Substitutions in a minibinder against an HTH merR-type domain-containing protein

The target is an HTH merR-type domain-containing protein from Actinomycetes, possibly a single domain of it.

Target sequence: MGLVSIGEFTRLSRLSPKALRLYDELGLLVPARVDPDTGYRWYAATQLDQARLVASLRRIRVPLARIRDILALHAGSAAEEIRAYWAGTEVEHAAQRELVGRLVDRLHGEKSAMYEVTVRDMPARSLLSVVRRVHQDELVPMGRELFIHRL

Starting binder sequence: MPRRRRLSRAEALRRSEQLLDARLDEVLNDPDDPDDDGEITDEELERVMQKFAEVLREKRRYALENQ

A model of the two together, with the target as the first chain:
Amino acid sequence: MGLVSIGEFTRLSRLSPKALRLYDELGLLVPARVDPDTGYRWYAATQLDQARLVASLRRIRVPLARIRDILALHAGSAAEEIRAYWAGTEVEHAAQRELVGRLVDRLHGEKSAMYEVTVRDMPARSLLSVVRRVHQDELVPMGRELFIHRL
Amino acid sequence: MPRRRRLSRAEALRRSEQLLDARLDEVLNDPDDPDDDGEITDEELERVMQKFAEVLREKRRYALENQ
């Protein structure tokens, strides 16, 4: 049963050292051994699949508390929970796409005298194209709201 | 302001989860520590733990209402 240092575990798991220390404090991913004198953390190599799952779930912005619940489930139930989470985010993304479409249409109404844009007859694709043309993420807080809603 | 919208228990739980994750993002995506290899300060840890405790309380309330 191999133990690896937090430094080696960082490279293997794709979780940052700060994230690993935080997840230990929260009880999400606990080191296999902590040196009682130095506090140095050692992970078991068998923890890598769990750590990589955590890293993947954070990349798609699953809330940490939901990740904790997912890790307590066996694989089939974990998969169902992930699908349910993602289905919820798709509903929220659809609402955001509608909002962006309304914002884009308003801006086109103000500038239609300069150019006509036929892309508007395909709203989902038009949203991505036009958002890039019209804005920077800072002007349209959709980027932030998208991140928040994915939580 | 004539109306106060009440959150369902599920919505309240989801909101508490979002607040926890926003706090985590502040700690883990700090522009002054882009590689996330810096020390976690006691203040940062306490704020995250406080939000985590709030999530646990909302989970308990949700479970009690769905007994």

Nothing here was measured in a lab: the structures are predicted, and every effect is judged from a computed score for the interface.

Problem. In the binder's first helix, Asp21 forms a salt bridge with target Arg58, rests against Pro63 and hydrogen-bonds to the Leu64 backbone. What does p.Asp21Gln do?

Solution. Computed binding goes down, and the variant cannot be placed reliably on the target. Glutamine is longer and uncharged, so it probably suits neither the arginine nor the backbone bond as well.

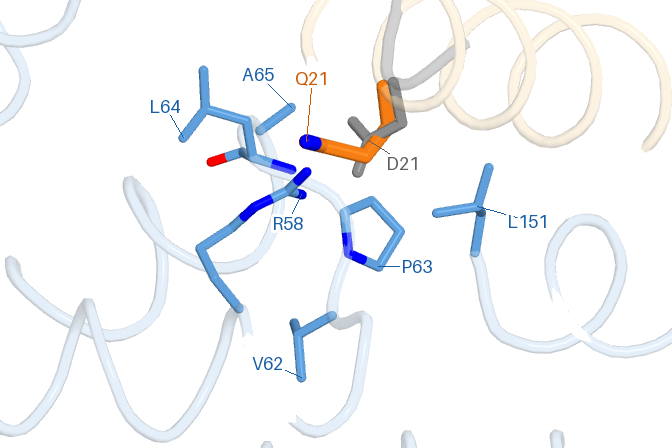
Binder p.Asp21Gln overlaid on the earlier pose near target Arg58, Pro63 and Leu64, with the old side chain gray, the new one orange and target residues blue. Here and below, any dashes link polar atoms that lie close in one sampled model; the description keeps to bonds found in a majority of the models.

Problem. One turn along, binder Asp25 also pairs with target Arg58. Can p.Asp25Asn take over that role?

Solution. The calculation disfavors it and finds no convincing arrangement. Asparagine keeps nearly the same shape, which points to the negative charge as the useful feature.

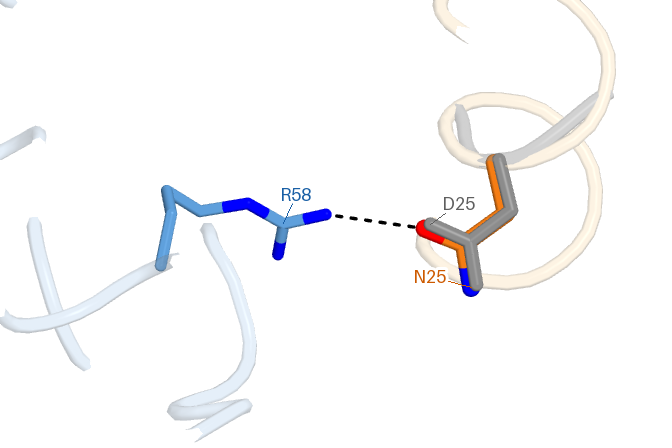
Binder p.Asp25Asn beside target Arg58.

Problem. Leu28, in the same binder helix, nestles against target Lys18, Ala19 and Leu22. How does p.Leu28Met fare?

Solution. It is a predicted loss, with the docking left uncertain. Both residues are hydrophobic, but branched leucine may fill this spot better than flexible methionine. The starting sequence remains the working design.

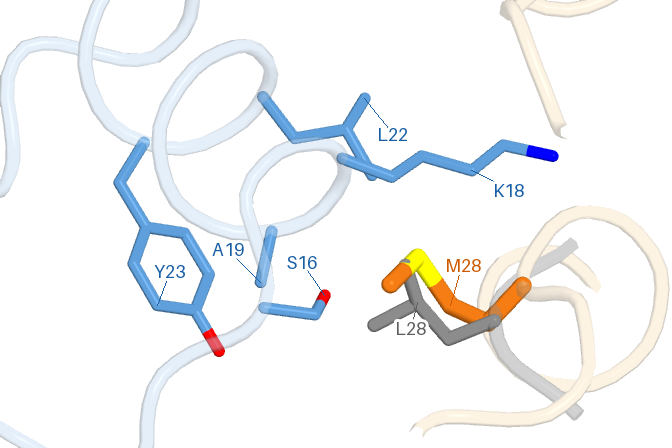
Binder p.Leu28Met among target Lys18, Ala19 and Leu22.

Problem. Glu44, in the binder's second helix, makes a salt bridge with target Lys18. What follows from p.Glu44Ile?

Solution. The modelled interaction gets weaker, and no dependable pose emerges. The cause could be the missing charge or the arrival of a bulky, branched hydrophobe, and this variant cannot separate them.

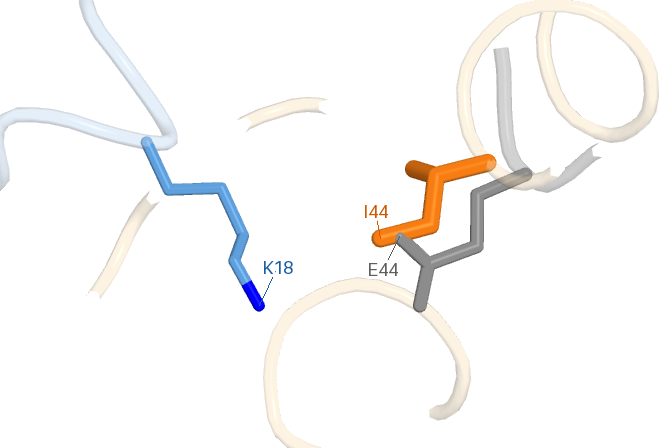
Binder p.Glu44Ile near target Lys18.

Problem. Met49, also in the second helix, lies against target Leu26. What happens with p.Met49Lys?

Solution. The calculation favors it, and it becomes the working design. Lysine still touches Leu26, presumably through its hydrocarbon stem, and its charge may suit nearby target Glu25. Binder Phe52, Leu56 and Lys59 gain packing on target Leu64, Arg68 and Ala65 respectively, while binder Asp33 and Asp36 lose their bonds to target Lys18. A better-seated second helix may explain the gain.

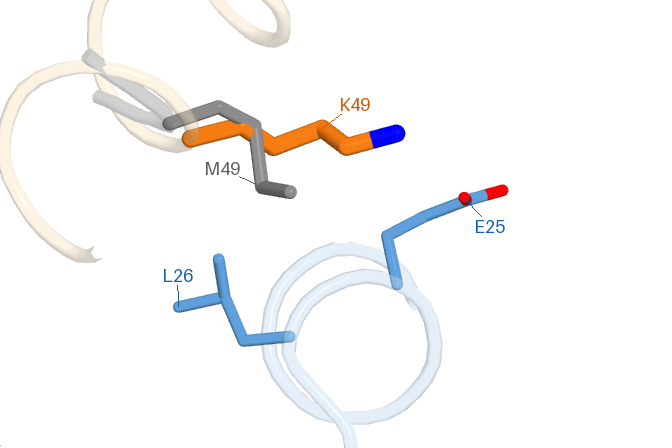
Binder p.Met49Lys beside target Glu25 and Leu26.

Problem. Glu39, in the binder's connecting loop, only grazes target Lys18 and Arg21. Does p.Glu39Asp make a difference?

Solution. Computed binding is essentially unchanged, and Glu39 stays. The aspartate forms a salt bridge with target Arg21, while binder Asp21 loses its packing on target Pro63. An exposed ion pair may be worth little, since water competes for both charges.

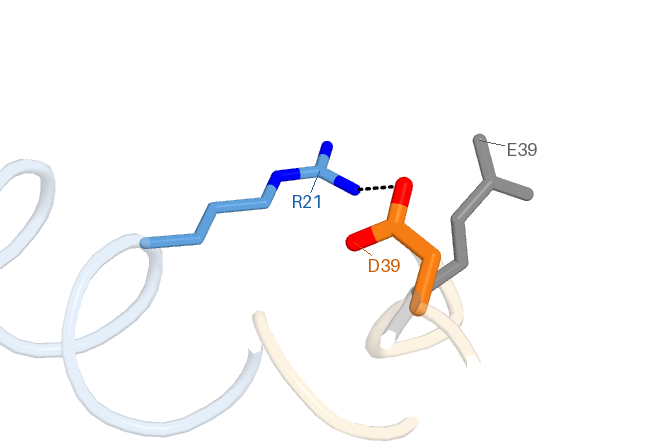
Binder p.Glu39Asp beside target Arg21.

Problem. Ala63, late in the binder's second helix, has no lasting contact with the target. What comes of p.Ala63Glu?

Solution. A large predicted gain makes this the working design. The glutamate's own surroundings do not explain it, since it sits near the like charge of target Asp69. The binder shifts, however: its Leu20 meets target Leu64, and its Asp21 pairs with target Arg61 while releasing Pro63 and the Leu64 backbone. Binder Asp25 parts from target Arg58. The benefit may come from this new seating.

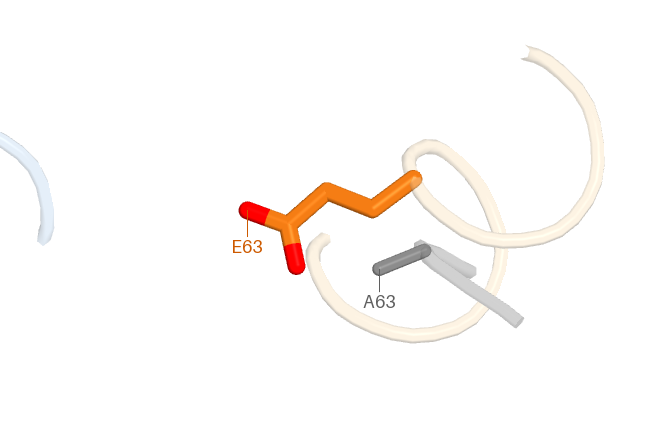
Binder p.Ala63Glu, with no target residue close enough to draw.

Problem. Binder Asp25 now pairs with target Arg61, and binder Leu56 leans on target Arg68. What is the effect of p.Asp25Gly + p.Leu56Trp?

Solution. The pair is far inferior by the score, and its position on the target is unresolved. Glycine removes a charge and tends to loosen helices, while tryptophan may crowd the interface. Either or both could be responsible.

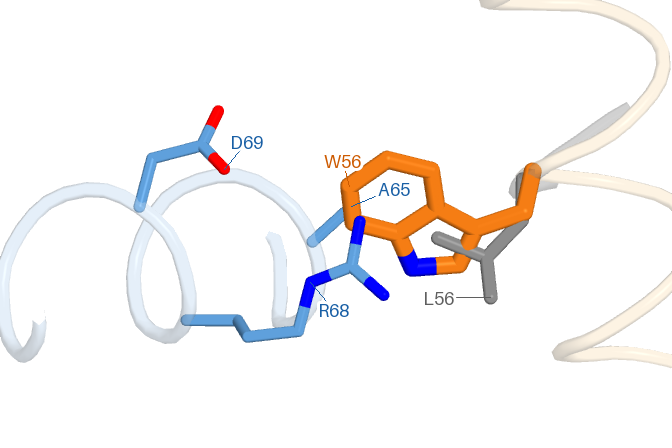
Binder p.Leu56Trp overlaid on the earlier pose near target Ala65, Arg68 and Asp69.

Problem. Ser16, in the binder's first helix, makes no regular target contact. Does p.Ser16Ala register?

Solution. The score hardly moves, and serine is retained. Alanine does not engage the target either, and its greater liking for helices brings no visible benefit.

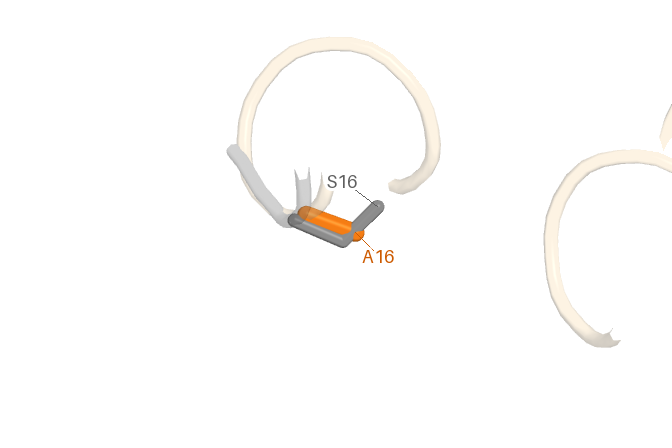
Binder p.Ser16Ala, with no target residue in drawing range.

Problem. Binder Pro2, near the chain's start, and Pro31, in the connecting loop, both lack steady target contacts. What about p.Pro2His + p.Pro31Ile?

Solution. Computed binding falls sharply, so both prolines stay. Neither new residue engages the target, yet salt bridges vanish between binder Asp21 and target Arg61, and between binder Glu44 and target Lys18. Proline restricts the backbone, so Pro31 may help shape the loop, though the substitutions were not tested separately.

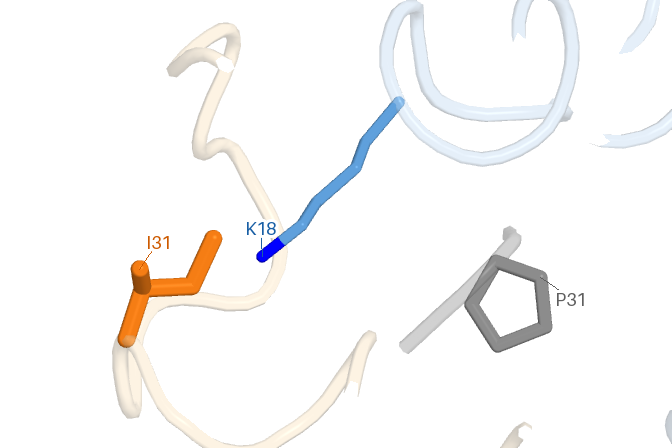
Binder p.Pro31Ile near target Lys18, with the old binder overlaid on the new pose.

Problem. Binder Leu56 rests on target Arg68. How does its isomer do, in p.Leu56Ile?

Solution. The calculation strongly disfavors it. Isoleucine touches target Ala65 as well as Arg68, but the binder shifts. Its Asp21 leaves target Arg61 for Pro63 and the Leu64 backbone, its Asp25 returns to Arg58, and its Phe52 loses Ala65. These contacts resemble those before p.Ala63Glu, suggesting that branching next to the backbone upsets the newer seating.

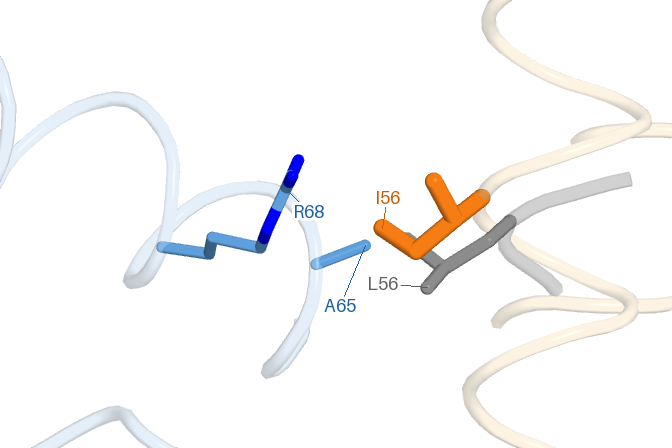
Binder p.Leu56Ile against target Ala65 and Arg68.

Problem. Binder Arg3 has no settled target contact, while binder Glu39 now forms a salt bridge with target Arg21. What does p.Arg3Tyr + p.Glu39Asp bring?

Solution. There is no appreciable predicted change, and neither is kept. Tyrosine finds no partner and aspartate preserves the bridge, so either acid seems adequate at position 39.

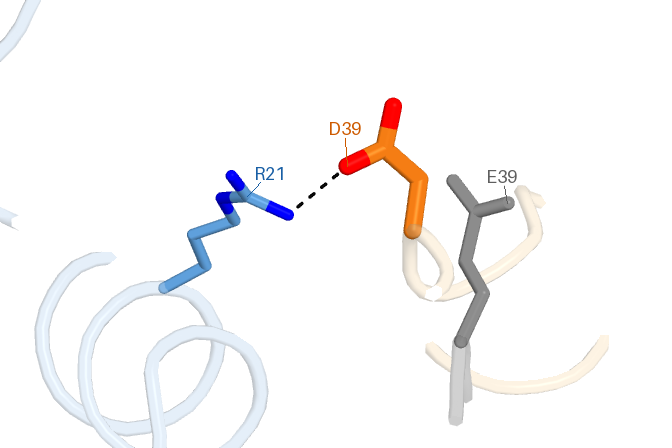
Binder p.Glu39Asp next to target Arg21.

Problem. Leu24, in the binder's first helix, sits against target Leu64. Where does p.Leu24Asn lead?

Solution. The modelled interaction gets much weaker, with no trustworthy placement. Asparagine is fairly close in size but polar, and burying its amide against a leucine would likely cost hydrogen bonds to water without replacing them.

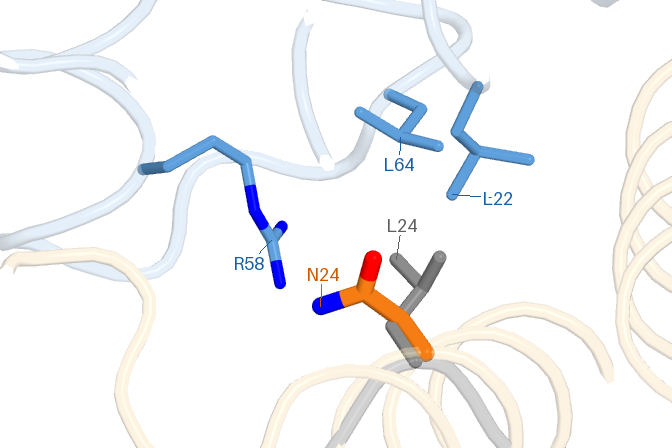
Binder p.Leu24Asn overlaid on the earlier pose near target Leu22, Arg58 and Leu64.

Problem. Binder Pro2 has no persistent target partner. What does p.Pro2Ser do alone?

Solution. It scores about level and is not adopted. Serine makes no steady contact either. Proline thus seems dispensable here, which casts suspicion on p.Pro31Ile in the earlier pair without clearing the histidine.

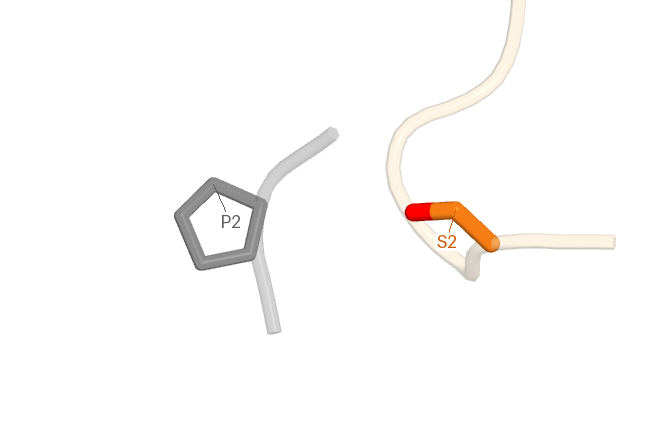
Binder p.Pro2Ser, with the old binder overlaid on the new pose and no target residue near enough to show.

Problem. Binder Glu44 still pairs with target Lys18. What is the result of p.Glu44Ala?

Solution. Computed binding holds steady, and Glu44 remains. Alanine gives up the bridge, and binder Val48 loses target Leu22, but the loop may compensate: binder Asp36 gains a backbone bond to target Lys18, and binder Asp37 engages target Pro17 and Arg21. The bridge is dispensable here, so the earlier loss may have reflected isoleucine's shape or the different background.

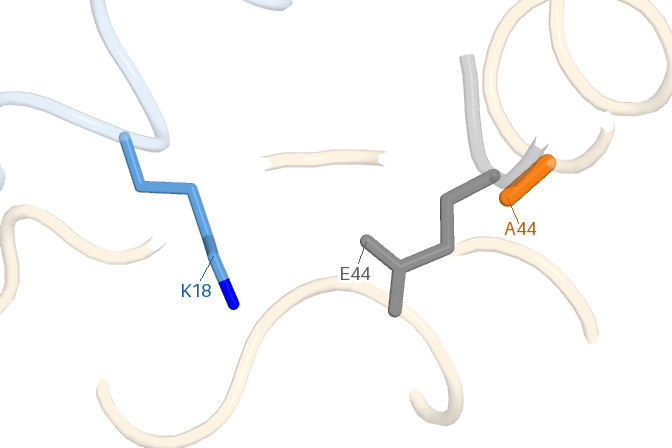
Binder p.Glu44Ala near target Lys18.

Problem. Asp36, in the binder's loop, just brushes target Pro17 and Lys18. How does p.Asp36Asn compare?

Solution. It is superior by the score and becomes the working design. Asparagine settles against target Ser16 and Lys18, with a backbone-to-backbone hydrogen bond to the latter. Binder Asp33 now pairs with Lys18 in place of Glu44. Binder Lys49 and Lys59 gain packing on target Glu25 and Ala65, although binder Asp21 loses target Arg61. Removing one charge from this acidic loop may let it lie closer to the target.

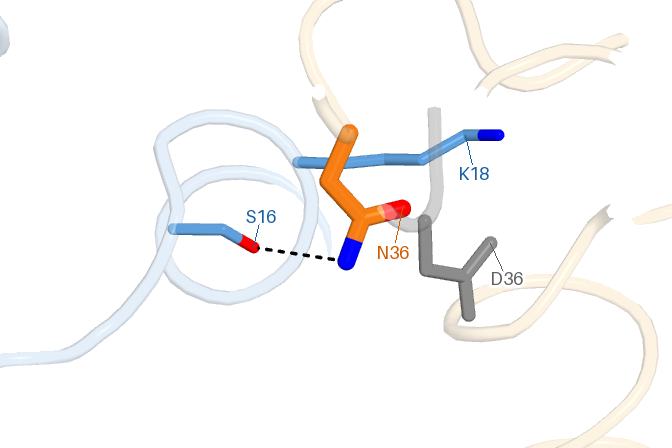
Binder p.Asp36Asn beside target Ser16 and Lys18.

Problem. Binder Asn36 touches target Ser16 and bonds to the Lys18 backbone. What does p.Asn36Thr make of that position?

Solution. A predicted loss follows, so asparagine stays. Threonine holds no steady contact and the binder shifts, even as its Asp21 and Glu44 regain their bridges and its Ile40 meets target Arg21. Neutrality alone is apparently insufficient, and asparagine may allow a loop conformation that branched threonine resists.

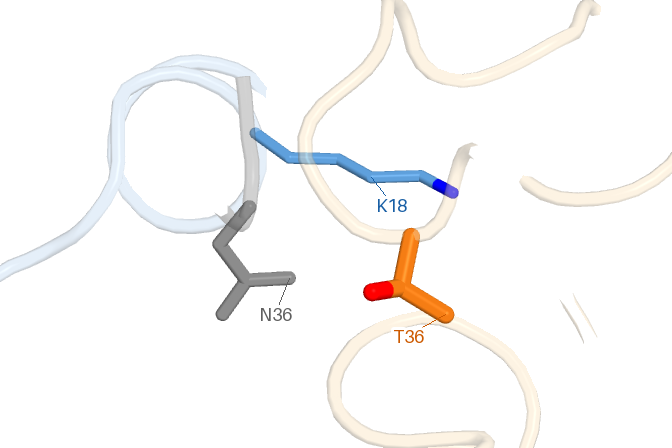
Binder p.Asn36Thr near target Lys18, with the old binder overlaid on the new pose.

Problem. In the binder's second helix, Gln50 has no steady target contact and Val55 only skims target Ala65. What happens with p.Gln50Ala + p.Val55Ala?

Solution. Computed binding goes up, and both are kept. Neither alanine adds a contact. Elsewhere, binder Glu17 and Asp21 gain salt bridges with target Arg66 and Arg61, the backbone of binder Gly38 bonds to target Arg21, and binder Phe52 loses target Ala65. Alanine may steady the helix or ease its fit, but neither substitution can be credited alone.

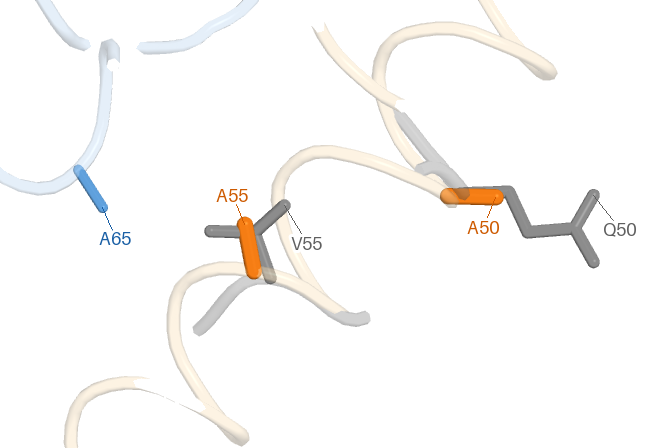
Binder p.Gln50Ala + p.Val55Ala, shown with target Ala65.

The best design overall carries p.Asp36Asn + p.Met49Lys + p.Gln50Ala + p.Val55Ala + p.Ala63Glu. It is far superior to the start by the score, and its interface is predicted with confidence.

Final binder sequence: MPRRRRLSRAEALRRSEQLLDARLDEVLNDPDDPDNDGEITDEELERVKAKFAEALREKRRYELENQ

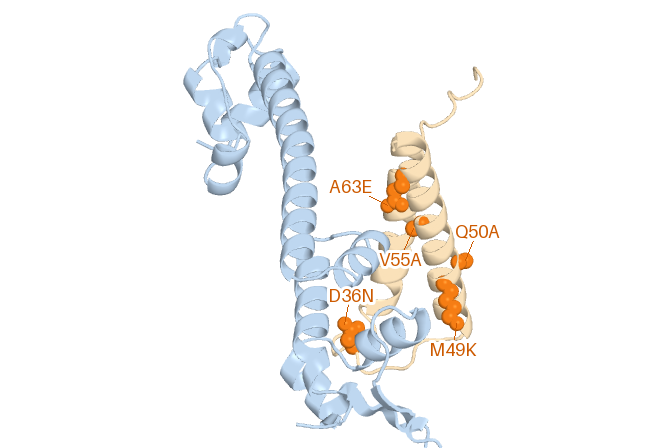
The whole final complex, with the target pale blue, the binder pale orange and side chains that differ from the start as orange spheres.

What does this target want from a binder? The predictions favor a hydrophobic center, with binder Leu20, Leu24 and Phe52 on target Leu64, Leu28 and Ile40 on Leu22, Val48 and Phe52 on Leu26, and Leu56 on Ala65 and Arg68. Leucine is preferred to every replacement tried at binder positions 24, 28 and 56.

Around that center, they favor aspartates at binder positions 21 and 25 facing target Arg58 and Arg61, asparagine at 36 beside target Lys18, and lysine at 49 spanning target Leu26 and Glu25. Binder Arg14, Glu17, Asp33 and Lys59 pair with target Glu92, Arg66, Lys18 and Asp69 respectively, though none was varied. Glutamate at binder position 63 and the alanine pair at 50 and 55 are also favored, probably for indirect reasons.

The calculations argue against neutralizing binder Asp21 or Asp25, making position 24 polar, or placing side chains that branch next to the backbone at 36, 44 or 56. Binder Pro31 is prudently kept. An added salt bridge does not guarantee a predicted gain, so each substitution is best judged by how the whole binder sits.